The binder covers a mostly helical surface of a coiled coil domain-containing protein from Anaerolineae, where greasy methionines and isoleucines lie among polar and charged side chains. The binder is an antibody Fv.

Target: MLNLNKQTIEAYQQKMRAQIKEMKAGMQMLEARAENTGADMRIQYQKNMNDWKSRIEEIEAKLNKLSGSSEDAWNDIRSGIDNTMNELQTSIQKAIDQLKN

Starting binder: VH: QVQLVQSGGGVVQPRRSLRLSCAASGFIFMFRDMHWVRQAPGKGLEWVAVITLNSSEKYYADSVKGRFTVSRDNSKNTLYLQMNSLRAEDTSVYYCAREEPIFDGSEVIPSPLDTWGQGTLVTVSS VL: QPVLTQPPSASGSPGQRVTISCSGSSSNIGDGYVNWYQQLPGTAPKLLIYSNNKRPSGVPDRFSGSKSGTSASLAISGLQSEDEAVYYCAAPDDSDDDGWVFGGGTKLTVL

In silico complex, binder last:
């Protein structure tokens, strides 16, 4: 029943990897729709995309560390992953709103 | 636990309006194009509408153009279908459905509806 | 008056192989990608085949799809009683609206 249970860690990792896969597919969709924008907007969009890819890599690295974590480290790593994922989704939502106009 | 839970159906008189809702959970709603598909009693499936992930594009079947409006609220993870000027032939079970994007290189190709809601019956009757 | 033509019914005995045809035109099946949906009695449709011949996770490999010219086919091998359902083909229409067109459905009966 503890946070360090092997099944709990594996379930969290599976959930996060599924969300990462979904994020990557969504980012690919946004890239396809941005191809018809002007040069300045594409440059800004490319910077956003590079930042998002970097944050995904950070999450993936932290996910790999979970299997060997102590109970205290597990909670800190999980909280960091959740925060980074939340910030990433917020950043992408802002970019989606900008493409409307 | 991907789910689409629908509400808002019922019996309504001709020329009246209804709004259908489709609540999404278990996936990142803001990244998915969403569709409405209907099925008249004892009949086949008929595509109704699509709305893109950023609401920039909306497309409708000819049978509903000018009467139905698809919309979404990404902050509520909810898809809507506003049905105005309803006719007897609009009587159907209405399904919302999620698109699974398929890529050919950098291009999105026509993509399947991988998850469907449970259906909401709309009956237009005098 | 569905755009894609399917036989209204098909049947087979357990263990047999059944095929369901779907006939369209160059503006939908010919240039596009065919999906198949299974609808069990009283339930919503379920994606069975996408992109002509690909199976989603969880769909048994006894279901297979193919496309040739303006026609598509769904094959079900090793027929089982739970396969009794209505099967719909779908394809995009070659228009700016990018909508889907469906076949009329084939009711499969397992004898």
């Amino acid at each position: 029943m503890l946070n360090l249970n092997k099944q709990t860690i594996e379930a969290y990792q599976q959930k996060m990897r599924a969300q990462i896969k979904e994020m990557k597919a969504g980012m690919q969709m946004l890239e396809a729709r941005a191809e018809n924008t002007g040069a300045d907007m594409r440059i800004q969009y490319q910077k956003n995309m590079n930042d998002w890819k970097s944050r995904i890599e950070e999450i993936e690295a932290k996910l790999n560390k979970l299997s060997g974590s102590s109970e205290d480290a597990w909670n800190d790593i999980r909280s960091g992953i959740d925060n980074t994922m939340n910030e990433l989704q917020t950043s992408i939502q802002k970019a989606i709103d900008q493409l409307k106009n | 636990q991907v789910q689409l839970v629908q509400s808002g159906g019922g019996v309504v008189q001709p020329r009246r309006s209804l709004r259908l809702s489709c609540a999404a959970s278990g996936f990142i709603f803001m990244f998915r194009d969403m569709h409405w598909v209907r099925q008249a009693p004892g009949k086949g499936l008929e595509w109704v509408a699509v709305i893109t992930l950023n609401s920039s594009e909306k497309y409708y079947a000819d049978s509903v153009k000018g009467r139905f409006t698809v919309s979404r609220d990404n902050s509520k993870n909810t898809l809507y279908l506003q049905m105005n000027s309803l006719r007897a032939e609009d009587t159907s079970v209405y399904y919302c459905a999620r698109e699974e994007p398929i890529f050919d290189g950098s291009e999105v190709i026509p993509s399947p509806l991988d998850t469907w809601g449970q259906g909401t019956l709309v009956t237009v009757s005098s | 008056q569905p755009v894609l033509t399917q036989p209204p019914s098909a049947s087979g005995s357990p263990g047999q192989r059944v095929t369901i045809s779907c006939s369209g035109s160059s503006s939908n099946i010919g240039d596009g990608y065919v999906n198949w949906y299974q609808q069990l009695p009283g339930t919503a449709p379920k994606l069975l085949i996408y992109s002509n011949n690909k199976r989603p996770s969880g769909v048994p490999d006894r279901f297979s799809g193919s496309k040739s010219g303006t026609s598509a086919s769904l094959a079900i091998s090793g027929l089982q009683s739970e396969d009794e359902a209505v099967y719909y083909c779908a394809a995009p229409d070659d228009s700016d609206d990018d909508g889907w067109v469906f076949g009329g459905g084939t009711k499969l009966t397992v004898l």

H: and L: mark the heavy and light chains, each numbered sequentially, and unprefixed residues are the target's. All structures and effects are computed, not measured by experiment. Each step makes swaps in the baseline, the best design so far, and is compared with it.

Q: What does H:F27R + H:F31Q + H:F103E do to the starting design?

A: Predicted affinity falls, and the variant cannot be placed reliably. In CDR-H1, H:F27 only grazes E22, while H:F31 lies against M23, G26, I92 and I96. In CDR-H3, H:F103 covers A25, Q28 and M29. Polar replacements probably suit these largely nonpolar patches poorly, though no single swap can be blamed.

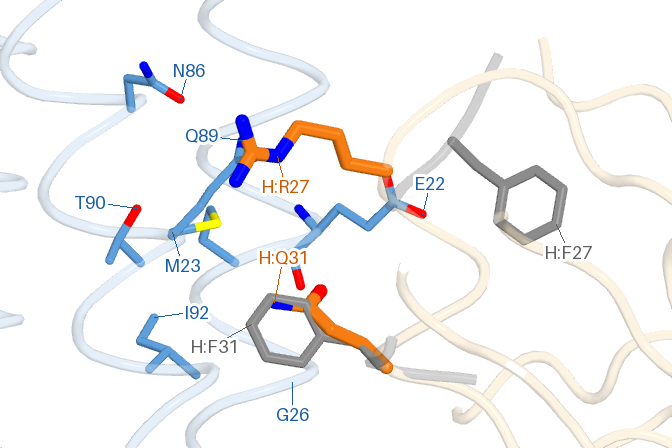
H:F31Q and H:F27R near E22, M23 and I92, overlaid on the baseline pose, with old side chains gray, new ones orange and target residues blue. Throughout, dashed lines are the polar contacts of just the one model drawn; the text follows the consensus of the predictions, so the two can differ.

Q: How does H:F103Y fare?

A: It is predicted to be deleterious. Tyrosine adds just a hydroxyl to the ring beside A25, Q28 and M29. With the resulting pose uncertain, contacts cannot explain the loss.

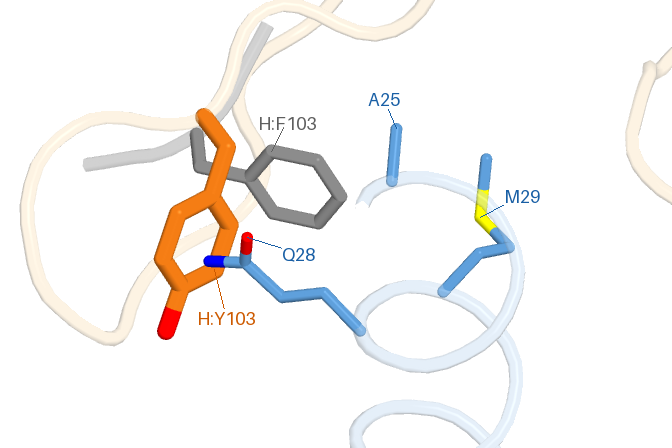
H:F103Y beside A25, Q28 and M29, overlaid on the baseline pose.

Q: What happens with H:F31A?

A: Predicted affinity drops, and no dependable pose emerges. The phenylalanine bridges two helical stretches, touching M23 on one and I92 and I96 on the other. A methyl group is presumably too small to span them.

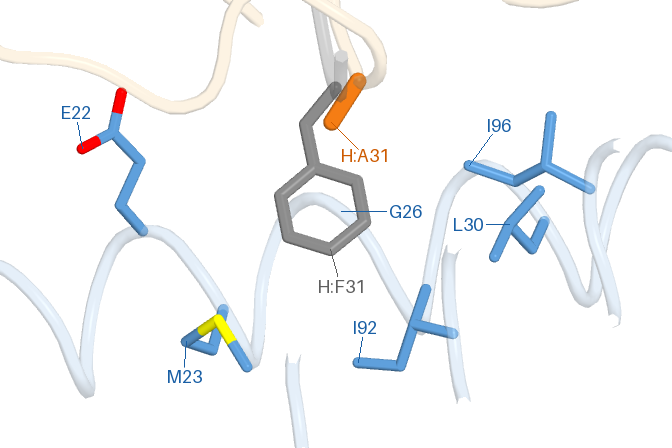
H:F31A near M23, G26, I92 and I96, superimposed on the baseline pose.

Q: And H:F31Y?

A: This swap is predicted to be deleterious, leaving the binding mode unclear. The ring survives, but its new hydroxyl may be crowded or lack a hydrogen-bond partner among these nonpolar residues.

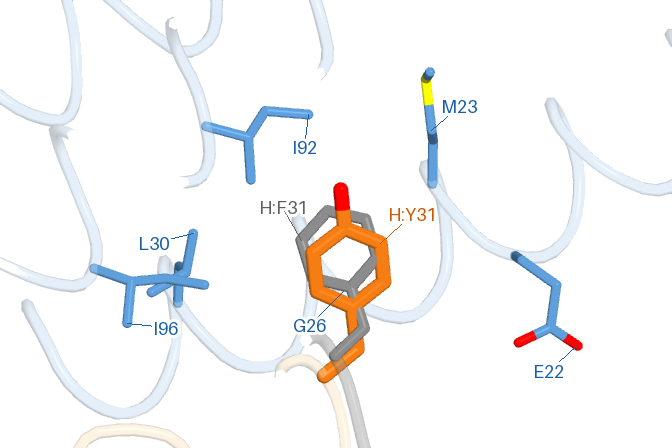
H:F31Y with M23, G26, L30, I92 and I96.

Q: What is the effect of H:F103W?

A: Predicted affinity falls. The larger indole may fit less well over A25, Q28 and M29, but without a trustworthy pose that remains a guess.

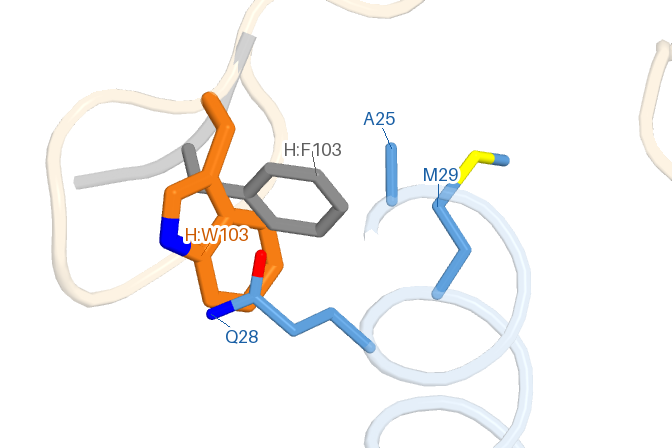
H:F103W with A25, Q28 and M29.

Q: What about H:F31Y + H:R98A?

A: The pair is predicted to be deleterious, and its placement is doubtful. H:R98, at the base of CDR-H3, has no consistent contact with the target. Removing it does not rescue the tyrosine, which already lowers predicted affinity alone.

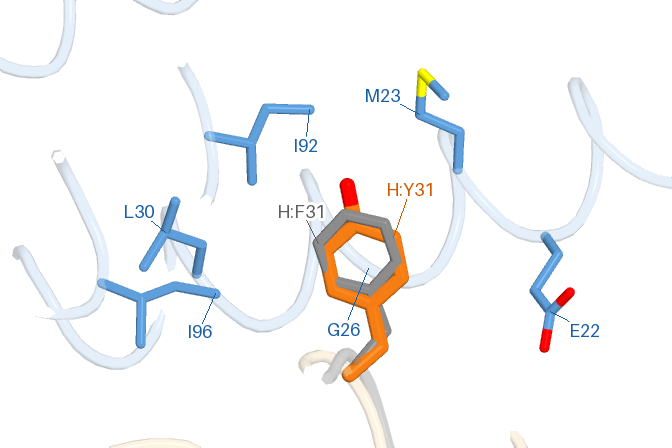
H:F31Y near M23, G26, I92 and I96.

Q: How does H:I28Y compare?

A: Predicted affinity rises sharply, making this the baseline. In CDR-H1, H:I28 rests on E22 and M23, with a hydrogen bond from its backbone to E22. Tyrosine keeps all of this and also reaches Q19 and Q89. The longer, flat side chain likely helps by lying across both helical stretches.

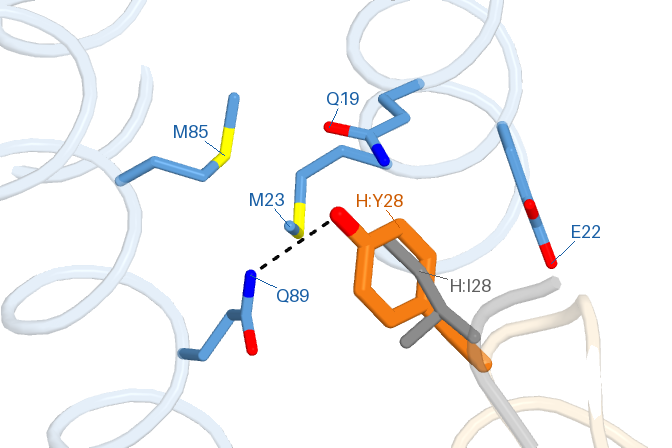
H:I28Y among Q19, E22, M23, M85 and Q89.

Q: What follows from H:Y28Q?

A: A large fall in predicted affinity, with no reliable pose. Glutamine could hydrogen-bond with polar neighbours, but it lacks the broad face that the ring presents to Q19, E22, M23 and Q89. Packing seems to matter more here than polarity.

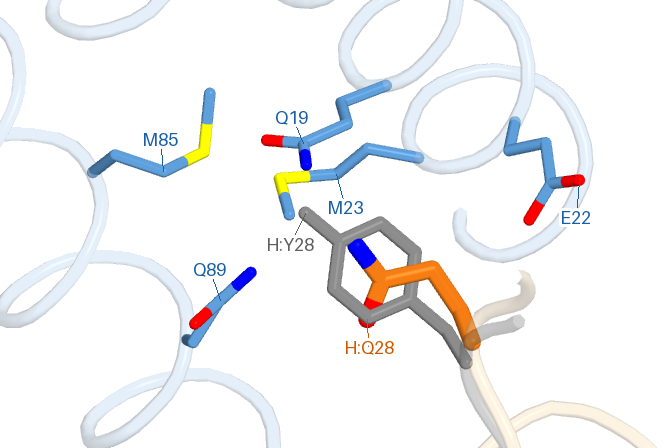
H:Y28Q among Q19, E22, M23 and Q89.

Q: What does H:Y28G + H:L53Y + H:G105A do?

A: The combination is predicted to be strongly deleterious, and the complex becomes uncertain. Glycine removes the ring at H:28. Tyrosine adds bulk where H:L53, in CDR-H2, meets M29, L30, R33 and I96. Alanine may constrain the backbone through which H:G105 hydrogen-bonds to Q28. Their separate effects are unknown.

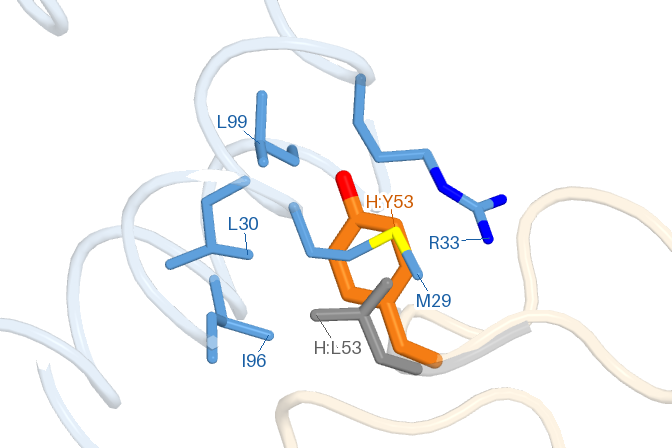
H:L53Y near M29, L30, R33 and I96, overlaid on the baseline pose.

Q: How does H:M30R turn out?

A: Predicted affinity falls steeply, and no convincing pose is found. H:M30, in CDR-H1, nestles against Q89, I92, Q93 and I96. Arginine is also long and flexible, but its charge is probably costly to bury against the isoleucines.

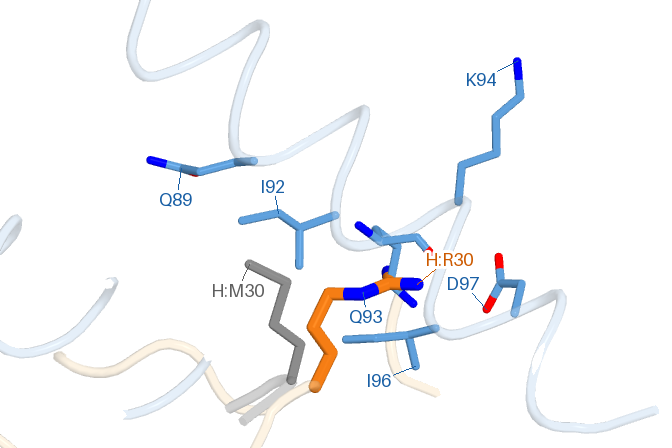
H:M30R near Q89, I92, Q93 and I96, superimposed on the baseline pose.

Q: And H:M30D?

A: It is predicted to be strongly deleterious, again with an unresolved pose. Aspartate is short and negative. Since both charges lose, the patch around I92 and I96 appears to prefer an uncharged, greasy side chain.

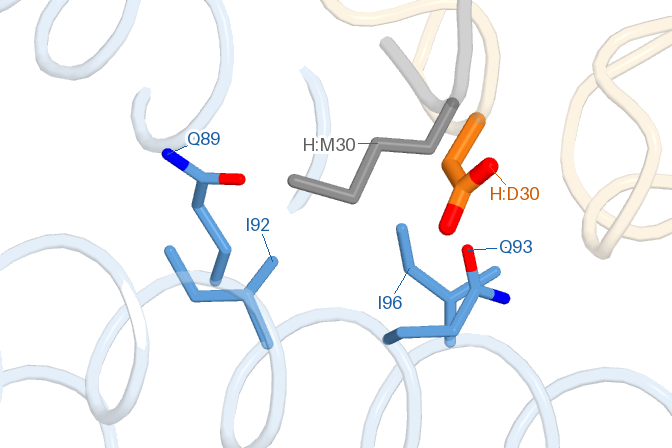
H:M30D near Q89, I92, Q93 and I96, overlaid on the baseline pose.

Q: What comes of H:Y28F + H:F103Y?

A: The pair is predicted to be beneficial, and both swaps carry forward. H:F28 keeps the tyrosine's contacts, suggesting that the hydroxyl is dispensable. H:Y103 stays on Q28 but leaves M29.

Elsewhere, H:M30 gains M23, H:F31 gains M29 and H:N54 gains I96, while H:T52 loses R33 and H:G105 loses its hydrogen bond to Q28. This resettling may explain the gain. H:F103Y alone is deleterious in the starting design's prediction, so either its context matters or H:Y28F outweighs it.

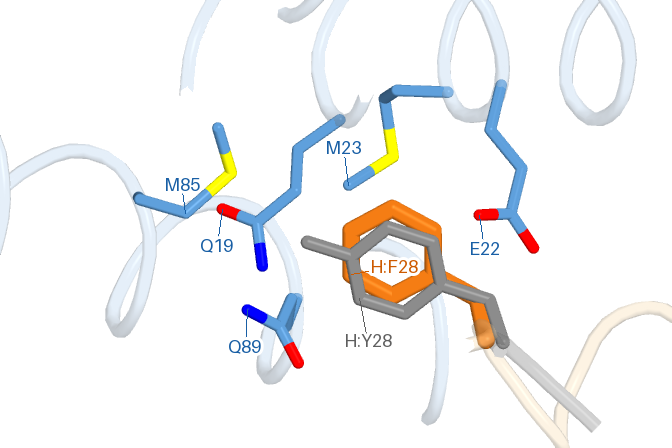
H:Y28F among Q19, E22, M23, M85 and Q89.

Q: What does H:S56T + H:P101F + H:E107L change?

A: Predicted affinity rises, and all three swaps join the baseline. Neither H:P101 nor H:E107, both in CDR-H3, holds a steady contact beforehand. Now H:F101 covers A25, G26 and M29, H:L107 leans on M29 and R33, and H:Y103 gains a hydrogen bond to the M29 backbone. In CDR-H2, H:S56 merely brushes N101, and H:T56 only brushes L99 and N101. Nonpolar packing around M29 is the likeliest benefit, though no swap is tested alone.

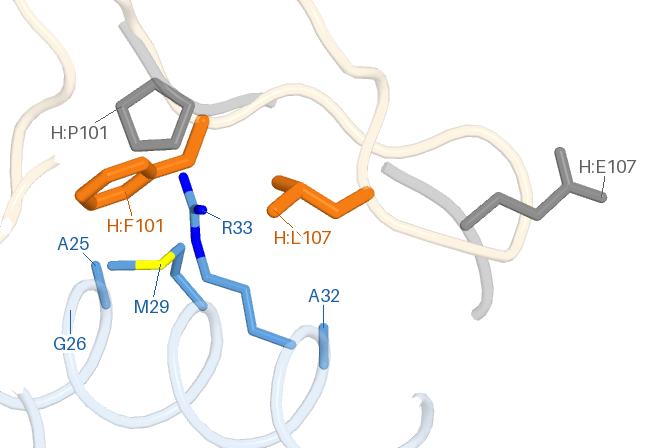
H:P101F and H:E107L with A25, G26, M29, A32 and R33.

Q: What is the result of H:F28L?

A: Predicted affinity falls by a wide margin. Leucine retains Q19, E22, M23 and the backbone hydrogen bond but misses Q89. Farther away, H:Y103 loses its bond to M29 and H:L107 loses R33. Hydrophobicity alone seems insufficient: the ring's reach may steady the whole interface.

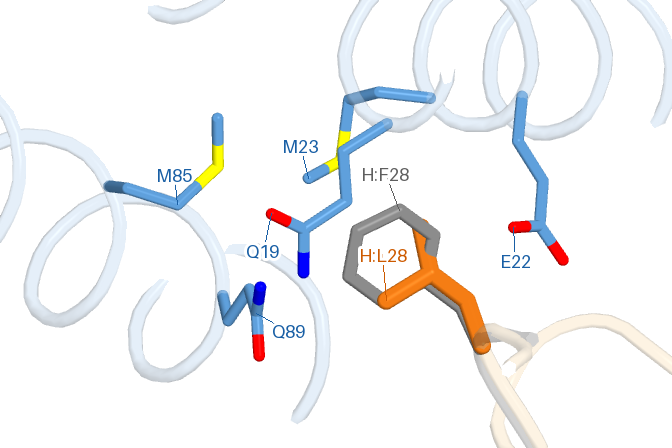
H:F28L among Q19, E22, M23 and Q89.

Q: How does H:F27Y + H:F31L do?

A: It is predicted to be strongly deleterious, with no secure placement. H:F27 hardly meets E22, whereas H:F31 now contacts M23, G26, M29, L30, I92 and I96. Leucine may underfill that space, although the tyrosine could also contribute.

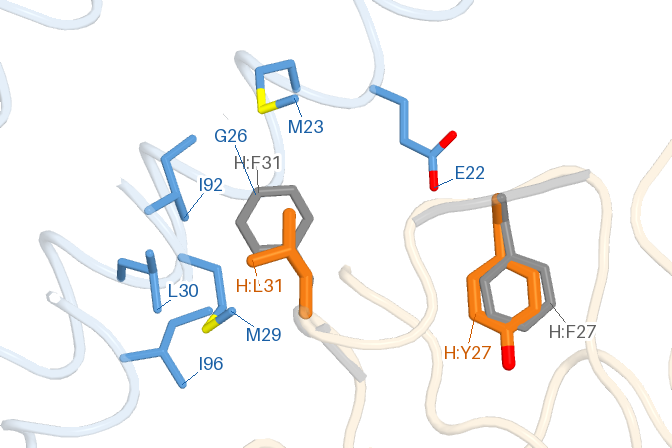
H:F31L and H:F27Y near E22, M23, L30 and I96, overlaid on the baseline pose.

Q: What happens with H:L53K + H:N54S + H:Y103F?

A: Predicted affinity drops greatly, and the pose is in doubt. H:L53 sits against R33 and I96, so lysine would bring like charges together. H:N54 touches I96 and hydrogen-bonds to the backbones of I96 and L99, which the shorter serine may not reach. H:Y103F removes the hydroxyl that probably bonds to M29. Any of these could be responsible.

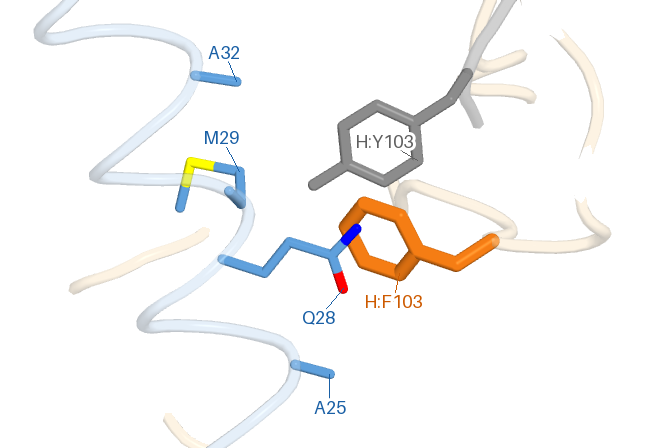
H:Y103F near A25, Q28, M29 and A32, superimposed on the baseline pose.

The best design overall carries H:I28F + H:S56T + H:P101F + H:F103Y + H:E107L. Its modelled interface is confident, and its predicted affinity is far above that of the start.

Final binder: VH: QVQLVQSGGGVVQPRRSLRLSCAASGFFFMFRDMHWVRQAPGKGLEWVAVITLNSTEKYYADSVKGRFTVSRDNSKNTLYLQMNSLRAEDTSVYYCAREEFIYDGSLVIPSPLDTWGQGTLVTVSS VL: QPVLTQPPSASGSPGQRVTISCSGSSSNIGDGYVNWYQQLPGTAPKLLIYSNNKRPSGVPDRFSGSKSGTSASLAISGLQSEDEAVYYCAAPDDSDDDGWVFGGGTKLTVL

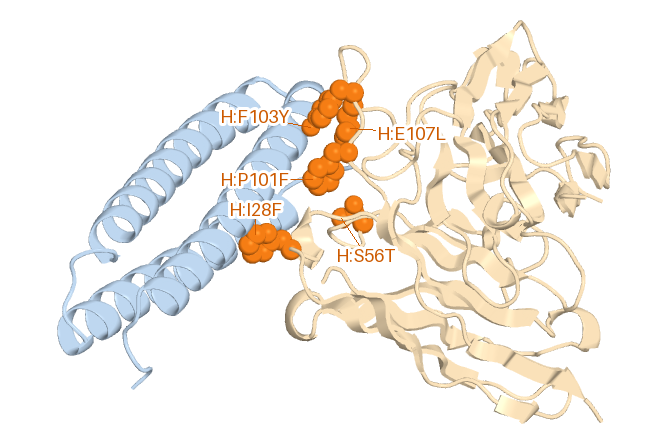
The whole final complex, with the target pale blue, the binder pale orange and the changed side chains as orange spheres.

On this target, the predictions favor a nonpolar CDR-H1 core spanning both helical stretches. That means an aromatic ring at H:28 reaching from M23 to Q89, methionine at H:30 against I92 and I96, and phenylalanine at H:31. In CDR-H3 they favor H:F101 and H:L107 around M29, alongside H:Y103, though support for these comes only from combined swaps.

Polar contacts complete the modelled site: H:D33 forms a salt bridge with R33, H:N54 bonds to the target backbone beside the nonpolar H:L53, and framework H:N74 bonds to Q93. The predictions argue against smaller, non-aromatic residues at H:28, either charge at H:30, shrinking or hydroxylating H:F31, and tryptophan at H:103, at least in the starting design.